# Nanobody mutants against bacterial hemerythrin

Target, bacterial hemerythrin: MTQTPDLDVRELAPAQRHSTIFGTWSALPPGEAFILVNDHDPKPLSYQFAAEHPGEYTWDYQENGPEVWRVKIGKTDKSA

Starting nanobody (numbered sequentially, as is the target): EVKLVESGGGLVQPGGSLRLSCAASGRISDIIVMGWYRQTPGKQRDLVAGIVITGLLLYGDSVKGRFTISRDNTKNTVYLQMNSLKPEDTAVYYCAAEDKRYHLRPEPAYWGQGTQVTVSS

Here is the predicted structure of the unmutated complex.
């Protein structure tokens, strides 16, 4: 029984958000995830994941705004 | 540039504890994730624990509940408290850091030289 931890980037400067999200995802163990908490739709980030890490990530909206956006971002399990 | 200096490894019996330290210097304001990886001979480095600049903690599955990562914000130092050590924890432990410029790399941008941890009766 696992709680997925929040990565809340709303207090980060905009210039740090992108690298922090990708750095956190890169460090995730296989099969693990975090919930991105953002103040706007992070959809452009999903396009970058699809282009650069196809088949390696998961993306599941948990809350769709308008003020708070929550997306569960995970790393696929390579031991399947 | 970021420089990582680690300490605290050694030999310990099963069930014992060790505490690893990693002090960061240089352009530390660029660091977004800092933590520990470990490597046994012939295998790739695996994440042990990490701490994100937001405070989020990451743990490898095999160490959850036994290891705790923490950070001293005033000294730019990250600690790994390792409890209930097992022979399977024997490895070279590396401090590592990722900075804001390298979000697409398969491994962290900066590494310490490693410290041996040996768990043997």
């Amino acid at each position: 029984m696992t709680q997925t931890p929040d990565l809340d980037v709303r207090e980060l400067a905009p210039a740090q958000r992108h690298s922090t999200i990708f750095g956190t995802w890169s460090a995730l163990p296989p099969g693990e995830a975090f919930i991105l908490v953002n103040d706007h739709d992070p959809k452009p980030l999903s396009y970058q994941f699809a282009a650069e890490h196809p088949g390696e990530y998961t993306w599941d909206y948990q809350e769709n705004g308008p003020e708070v956006w929550r997306v569960k971002i995970g790393k696929t399990d390579k031991s399947a | 540039e970021v420089k990582l200096v680690e300490s605290g490894g050694g030999l310990v019996q099963p069930g014992g504890s060790l505490r690893l330290s990693c002090a960061a210097s240089g352009r530390i304001s660029d660091i977004i994730v800092m933590g520990w990886y470990r490597q046994t001979p012939g295998k790739q480095r695996d994440l042990v624990a990490g701490i994100v600049i937001t405070g989020l903690l990451l743990y490898g599955d095999s160490v959850k509940g036994r290891f705790t990562i923490s950070r001293d914000n005033t000294k730019n130092t990250v600690y790994l408290q390792m409890n209930s050590l097992k022979p399977e924890d024997t490895a070279v432990y590396y401090c590592a850091a990722e900075d804001k410029r390298y979000h697409l790399r398969p491994e962290p941008a900066y590494w310490g030289q490693g410290t041996q941890v040996t768990v043997s009766s």

All structures and binding effects here are predictions from computer-generated interfaces, and none is measured.

## Leu56Val

The predicted outcome of Leu56Val for target engagement is a loss. In the starting design, Leu56 of the binder's CDR2 rests against target Pro5 and Leu7. The mutant cannot be placed reliably on the target, possibly because the shorter valine falls short of this nonpolar patch. The starting design remains the running best.

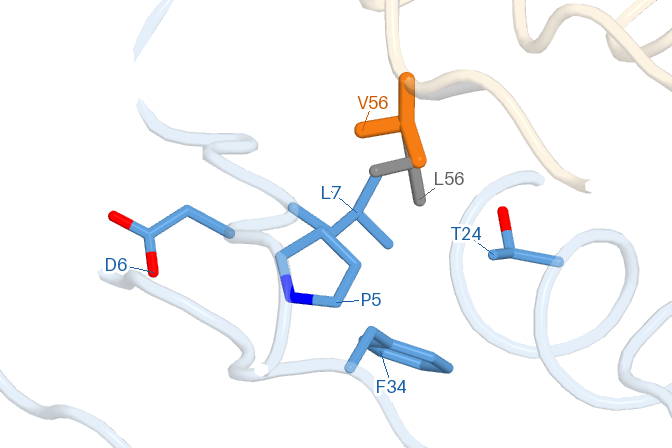
Leu56Val laid onto the earlier pose near target Pro5, Leu7 and Phe34, with the old side chain gray, the new one orange and target residues blue. Dashes in these pictures mark polar contacts in a single prediction; the text goes by what most predictions agree on, which may be fewer bonds.

## Ile28Thr, Lys100Leu, His103Tyr and Pro106Gly

With these four replacements installed, the nanobody is expected to be an inferior binder. Beforehand, CDR3 His103 lies against target His18 and binder Lys100 grazes target Ser19, while binder Ile28 and Pro106 have no lasting contact. The mutant's binding geometry is uncertain, so no single replacement can be blamed. The set is dropped.

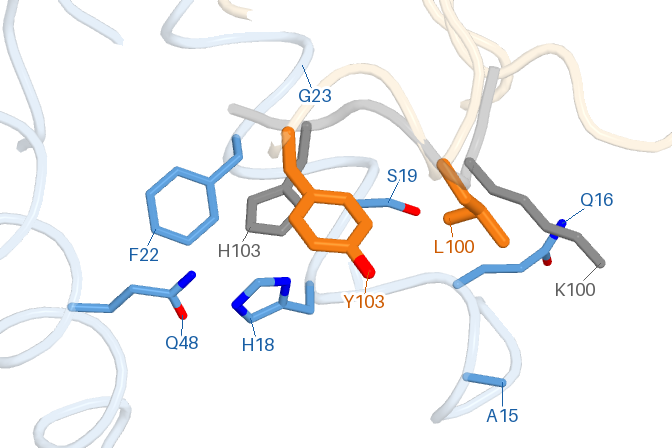
His103Tyr and Lys100Leu laid onto the earlier pose, near target His18, Ser19 and Phe22.

## Leu104Tyr

Our calculations indicate that Leu104Tyr favors complex formation. Neither side chain at this CDR3 position holds a steady contact with the target, but binder Glu98 now meets target Gly23. The benefit may be indirect, through the way the loop sits. This mutant becomes the running best.

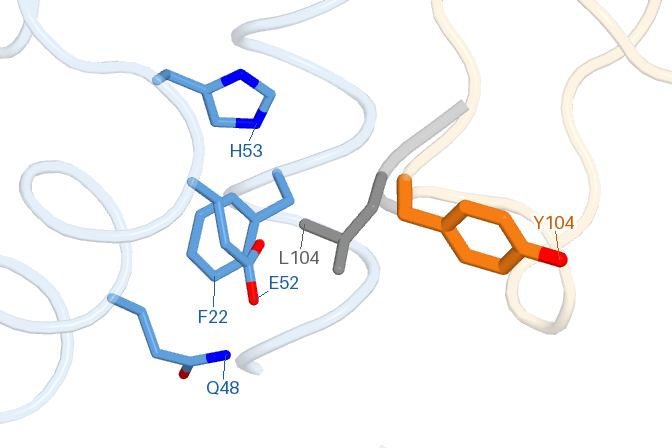
Leu104Tyr with target Phe22, Gln48, Glu52 and His53.

## His103Tyr

Taken alone, the His103Tyr mutant may well bind more tightly than the running best, according to the models. Binder His103, in its current pose, touches Ser19 and Phe22 on a target helix. Tyrosine keeps both and also reaches target His18, so its larger ring plausibly covers more of the helix. The replacement is carried forward, although it earlier belonged to a losing set.

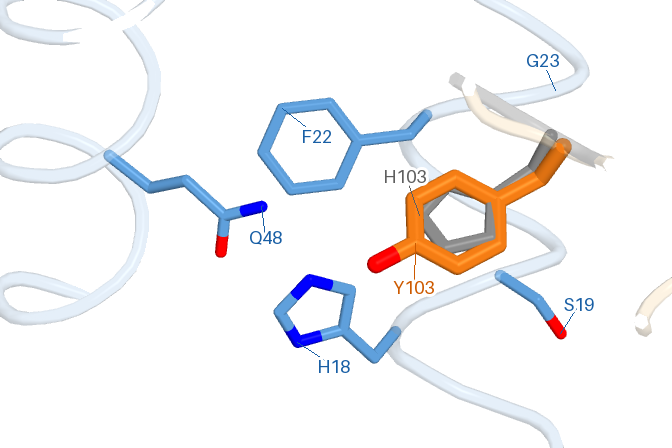
His103Tyr with target His18, Ser19 and Phe22.

## Glu98Trp

Predicted annotation for Glu98Trp: affinity-reducing. In CDR3, glutamate lies against target Gly23, whereas tryptophan meets target Ala27 instead, and binder Ile32 gains a contact with target Thr20. The new contacts apparently fail to offset the cost, which may involve leaving Gly23 less covered. The running best keeps Glu98.

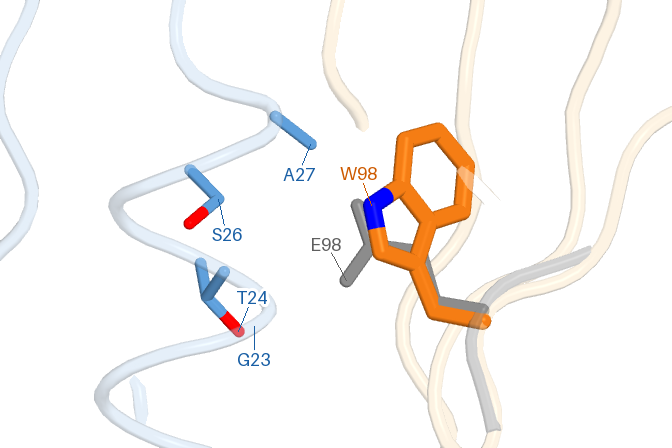
Glu98Trp with target Gly23, Ser26 and Ala27.

## Val33Ile, Glu98Trp, Tyr104Asn and Pro106Gly

Carrying these four replacements, the nanobody is now predicted to bind far more readily. In CDR1, Val33 only skims target Gly23 and Thr24, while the longer isoleucine settles against both. Binder position 98 trades target Gly23 for Ser26 and Ala27. Binder position 104 still has no stable contact, and 106 still just brushes target Ser26.

Glycine has no side chain and leaves room on a helix surface. One reading is that Ile33 fills this room at target Gly23, letting Trp98 be useful a turn further along, but the mutant does not separate the contributions. All four replacements enter the running best.

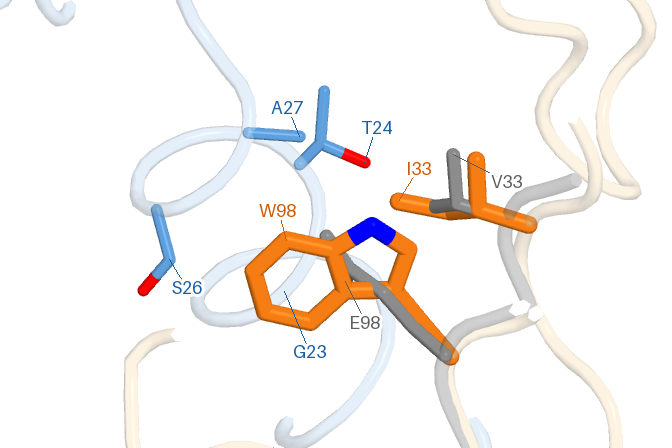
Glu98Trp and Val33Ile with target Gly23, Thr24, Ser26 and Ala27.

## Ile33Val, Thr54Ser, Asp99Glu and Lys100Leu

The computed outcome of this set for target engagement is a large loss. Binder Val33 keeps target Gly23 but loses Thr24. CDR2 Thr54 sits against target Leu7 and Leu12, whereas serine only grazes Leu7 and Asp8. Both replacements remove a methyl group, which may loosen the fit.

Binder position 99 stays out of steady contact. Leu100 leans on target Gln16 and binder Asn104 gains a hydrogen bond to target Glu52, but these additions do not rescue the mutant, which is set aside.

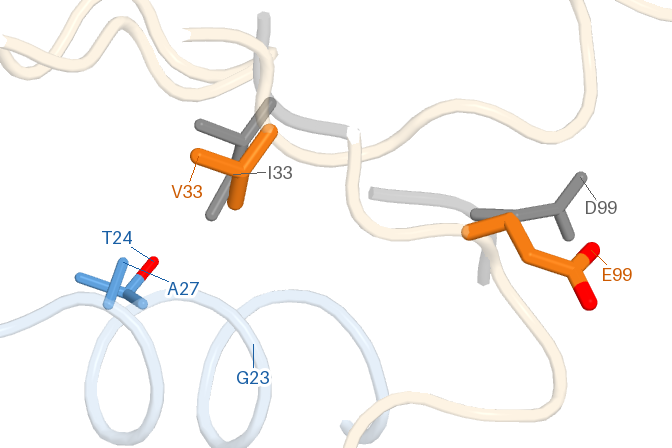
Ile33Val and Asp99Glu with target Gly23, Thr24 and Ala27.

## Ile33Pro, Ile53Thr, Thr54His and Asn104Asp

With this group installed, the nanobody is predicted to be a far inferior binder. In the running best, Ile33 covers target Gly23 and Thr24, Ile53 meets target Leu12, and Thr54 meets target Leu7 and Leu12, while Asn104 has no steady partner. No dependable pose emerges for the mutant. Changing shape or polarity at three packing positions together is a plausible cause, and nothing is retained.

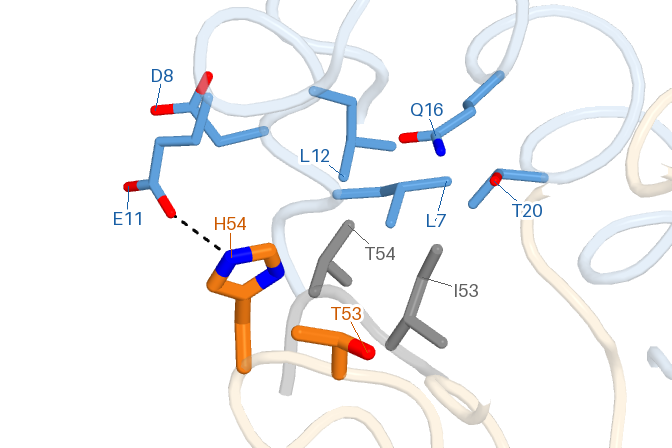
Thr54His and Ile53Thr with target Leu7, Asp8, Leu12 and Thr20.

## Leu56Asn

Our calculations indicate that Leu56Asn strongly disfavors complex formation. Asparagine stays against target Leu7 and forms a hydrogen bond to the backbone of target Asp6, but gives up Pro5. Elsewhere, binder Leu58 leaves target Ala27, and binder Tyr103 loses the hydrogen bond it makes to target His18 in the running best. A new polar bond seems a poor exchange for nonpolar coverage here. Leu56 stays.

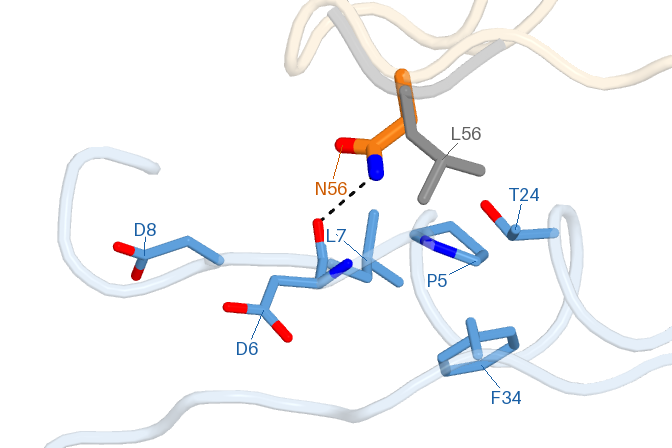
Leu56Asn with target Pro5, Asp6 and Leu7.

## Ser29Glu

On its own, the Ser29Glu mutant is expected to bind about as tightly as the running best. CDR1 Ser29 makes only glancing contact with target Gln16, and glutamate finds no steady partner, which suggests a tolerant position at the rim. Binder Ile33 also loses its contact with target Gly23, at no evident cost. The replacement is not adopted.

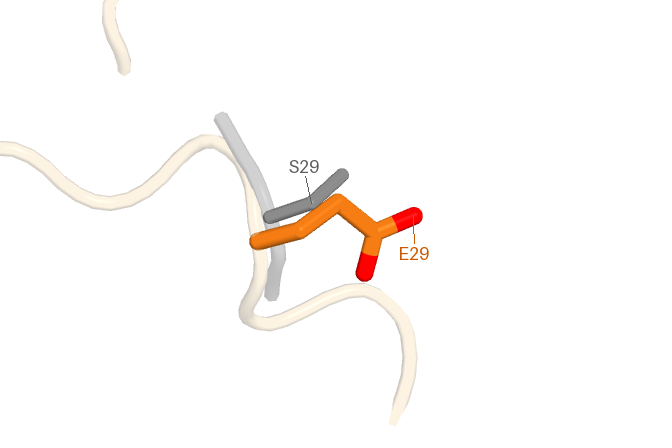
Ser29Glu, with no target residue close enough to be drawn.

## Leu56Pro

Computed annotation for Leu56Pro: strongly affinity-reducing. Leucine spans target Pro5 and Leu7, whereas the proline mutant has no well-defined placement. Proline offers less reach, restricts the backbone and lacks an amide hydrogen, so it may disturb both the packing and the shape of CDR2. The running best is unchanged.

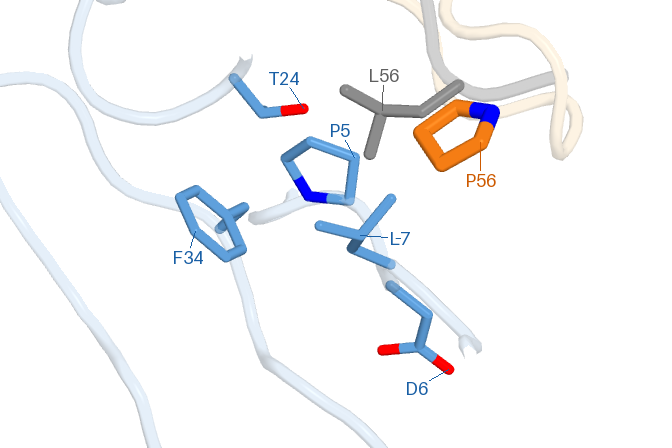
Leu56Pro with target Pro5, Leu7 and Phe34.

## Ile32Thr

With Ile32Thr in CDR1, the nanobody now binds less readily in the prediction. Isoleucine lies against target Ser19, while threonine shifts to target Thr20, and binder Leu58 loses target Ala27. The smaller, more polar side chain may seat the binder differently along the helix. Ile32 is kept.

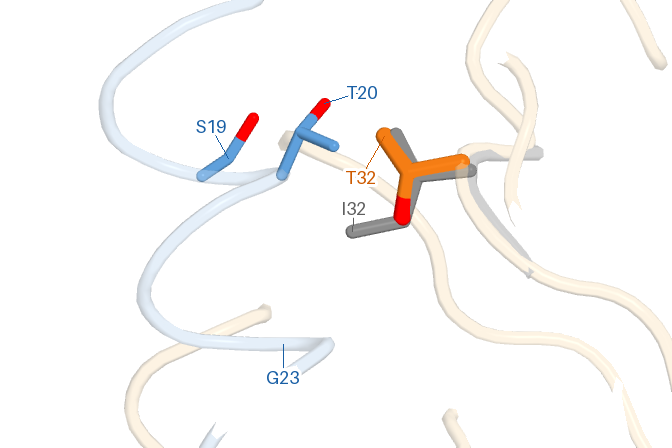
Ile32Thr with target Ser19, Thr20 and Gly23.

## Trp98Gln

For engagement of the target, the modelled outcome of Trp98Gln is a loss. Tryptophan covers target Ser26 and Ala27, whereas glutamine touches target Gly23 and hydrogen-bonds to its backbone. Binder Leu58 loses target Ala27, and binder Tyr103 loses its hydrogen bond to target His18.

The broad ring appears useful in this background, and it stays. Since Glu98Trp alone was unfavorable earlier, its value probably depends on the residues around it.

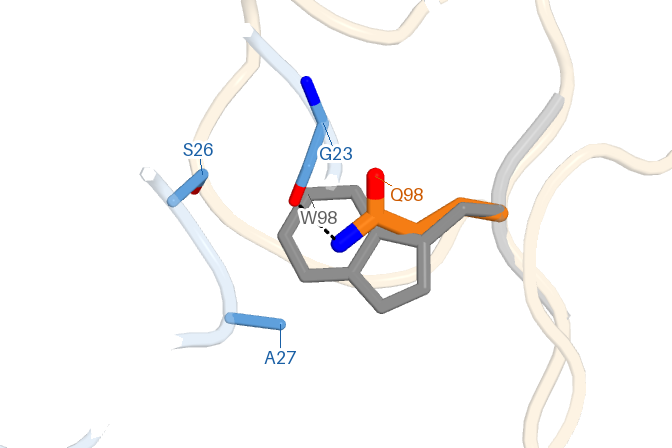
Trp98Gln with target Gly23, Ser26 and Ala27.

## Ile53Val, Thr54Glu, Leu58Asp and Tyr103Trp

Once these four replacements are installed, the models predict a much poorer binder. The original CDR2 residues contact target Leu7, Leu12 and Ala27, while binder Tyr103 lies across target His18, Ser19 and Phe22. The mutant's pose is unresolved. Two carboxylates would be costly to bury against nonpolar partners, and tryptophan might not preserve the hydrogen bond to His18, but these effects cannot be separated. The set is discarded.

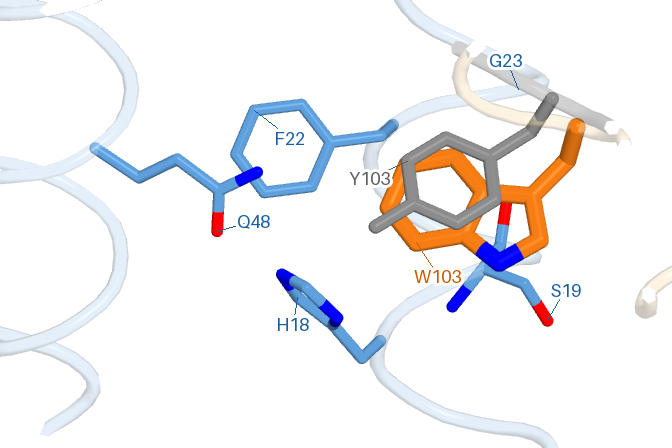
Tyr103Trp laid onto the earlier pose, near target His18, Ser19 and Phe22.

## Leu56Phe

Our calculations indicate that Leu56Phe is roughly neutral toward complex formation. Phenylalanine retains target Pro5 and Leu7 and adds Asp6, Thr24 and Phe34, while binder Leu58 gains target Leu28. Binder Tyr103, however, loses its hydrogen bond to target His18, which may cancel the gains. The patch seems to accept a larger hydrophobic group without rewarding it, and the running best keeps leucine.

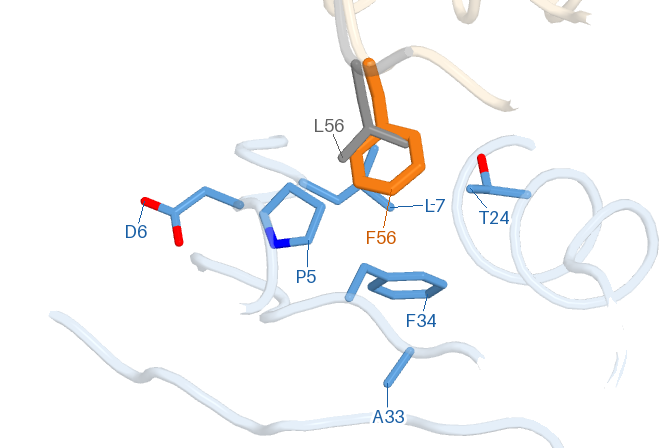
Leu56Phe with target Pro5, Asp6, Leu7, Thr24 and Phe34.

## Lys100Ile

Taken alone, the Lys100Ile mutant may well match the running best in predicted affinity. CDR3 Lys100 only brushes target Gln16 and Ser19. Isoleucine fits against both, and its backbone forms a hydrogen bond to Ser19. The contacts do not explain why this closer fit brings no benefit. Lys100 remains.

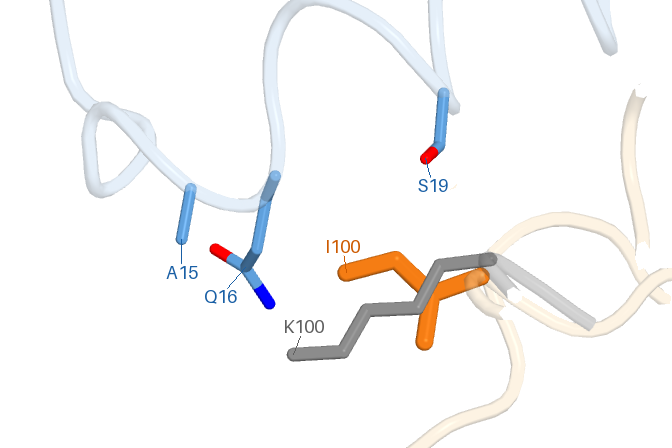
Lys100Ile with target Ala15, Gln16 and Ser19.

## Ser29Lys, Ile32Leu, Ile53Val and Tyr103Ala

Predicted annotation for this combination: strongly affinity-reducing. Binder Lys29 grazes target Gln16 as serine does, Val53 keeps target Leu12, and Leu32 adds target Gln16 and Thr20 to the Ser19 contact. Binder Ala103 retains only target Phe22, losing Ser19 and His18 along with the hydrogen bond. Removal of the tyrosine ring is the most visible damage, though the other replacements may contribute. None is carried forward.

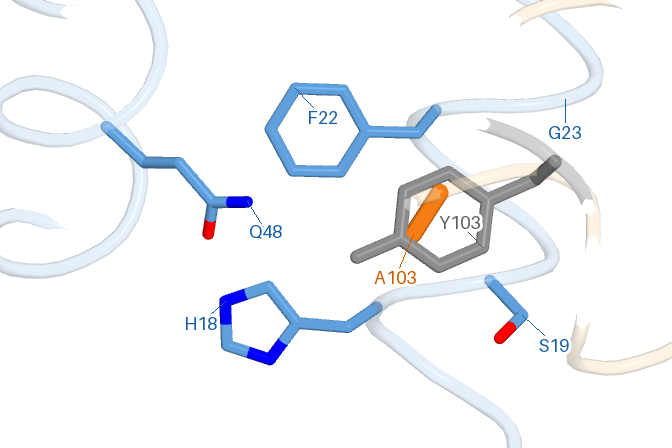
Tyr103Ala with target His18, Ser19 and Phe22.

## Ile53Pro

Bearing Ile53Pro, the nanobody is now computed to bind far less readily. Isoleucine in CDR2 rests on Leu12 in a target loop, whereas proline meets Thr20 on the target helix. Losing a hydrophobic pairing and constraining the CDR2 backbone could both matter. Ile53 stays.

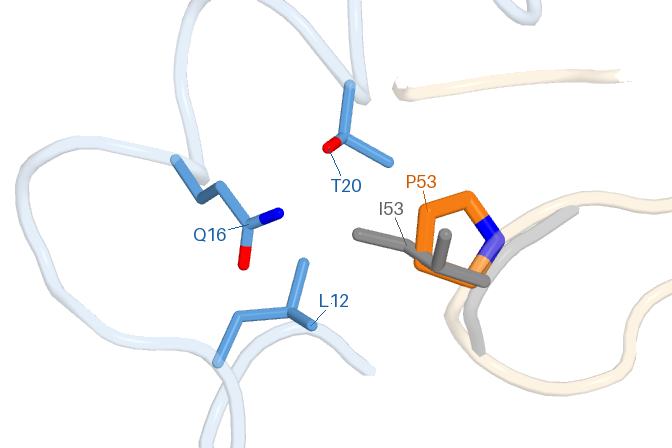
Ile53Pro with target Leu12, Gln16 and Thr20.

## Ser29Ala, Ile53Val, Leu56Gly and Leu58Val

The predicted outcome of these replacements for target engagement is a large loss. Binder Ser29 is peripheral, but Ile53, Leu56 and Leu58 together cover target Leu12, Pro5, Leu7 and Ala27. All three CDR2 side chains shrink or vanish, and the models settle on no trustworthy complex. Too little nonpolar surface is a likely reason, and the running best stands.

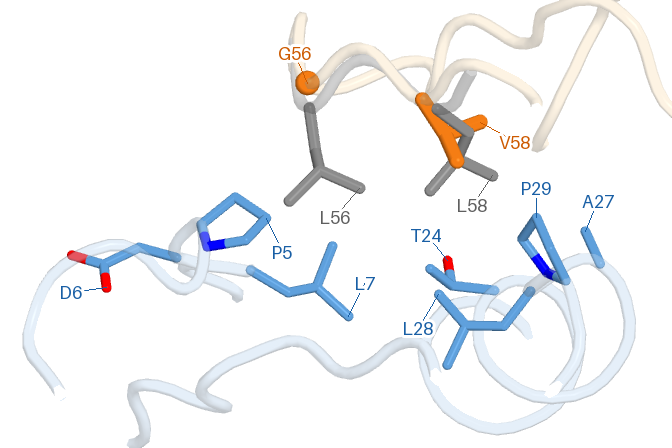
Leu56Gly and Leu58Val laid onto the earlier pose, near target Pro5, Leu7 and Ala27.

## The design with Val33Ile, Glu98Trp, His103Tyr, Leu104Asn and Pro106Gly

The best design overall carries these five replacements and is predicted to bind far better than the start, with a confidently modelled interface. Position 104 reaches asparagine by way of tyrosine.

Final sequence: EVKLVESGGGLVQPGGSLRLSCAASGRISDIIIMGWYRQTPGKQRDLVAGIVITGLLLYGDSVKGRFTISRDNTKNTVYLQMNSLKPEDTAVYYCAAWDKRYYNRGEPAYWGQGTQVTVSS

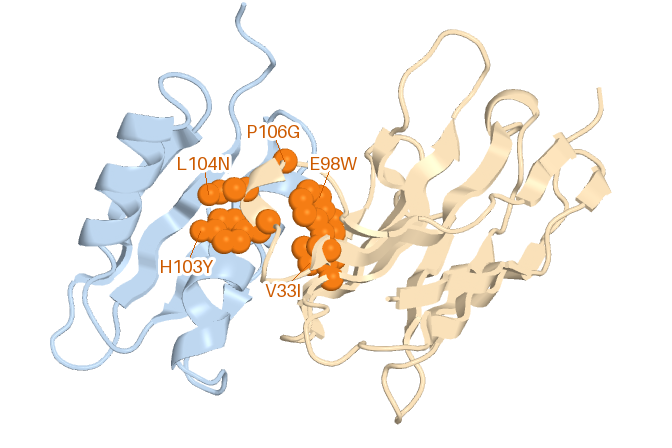
The whole final complex, with the target pale blue, the binder pale orange and the side chains that differ from the start as orange spheres.

## What the predictions favor against this target

Along the target helix, the predictions favor aromatic and branched nonpolar side chains. Binder Tyr103 covers target His18, Ser19 and Phe22 and hydrogen-bonds to His18, and a single replacement supports it over histidine. Binder Ile32, against target Ser19, is preferred to threonine. Ile33 over target Gly23 and Thr24 and Trp98 over target Ser26 and Ala27 are best kept together with binder Asn104 and Gly106, since the large gain belongs to that set.

In CDR2, the predictions favor hydrophobic coverage. Position 56 needs a sizeable nonpolar residue, leucine or phenylalanine, against target Pro5 and Leu7. Binder Ile53 meets target Leu12, Thr54 meets target Leu7 and Leu12, and Leu58 meets target Ala27, although positions 54 and 58 are varied only in combinations. In the framework, Leu47 touches target Pro29, and Lys64 forms a salt bridge with target Glu32, close to the like-charged binder Asp61. These framework positions are untested.

The predictions argue against proline at binder positions 53 or 56, a short or polar residue at 56, and combinations that shrink the CDR2 side chains or make them acidic. Positions 29 and 100 each tolerate the single replacement tried, without gain. Added contacts do not by themselves improve predicted binding, and at positions 56 and 98 the models favor keeping broad nonpolar packing over trading it for a hydrogen bond.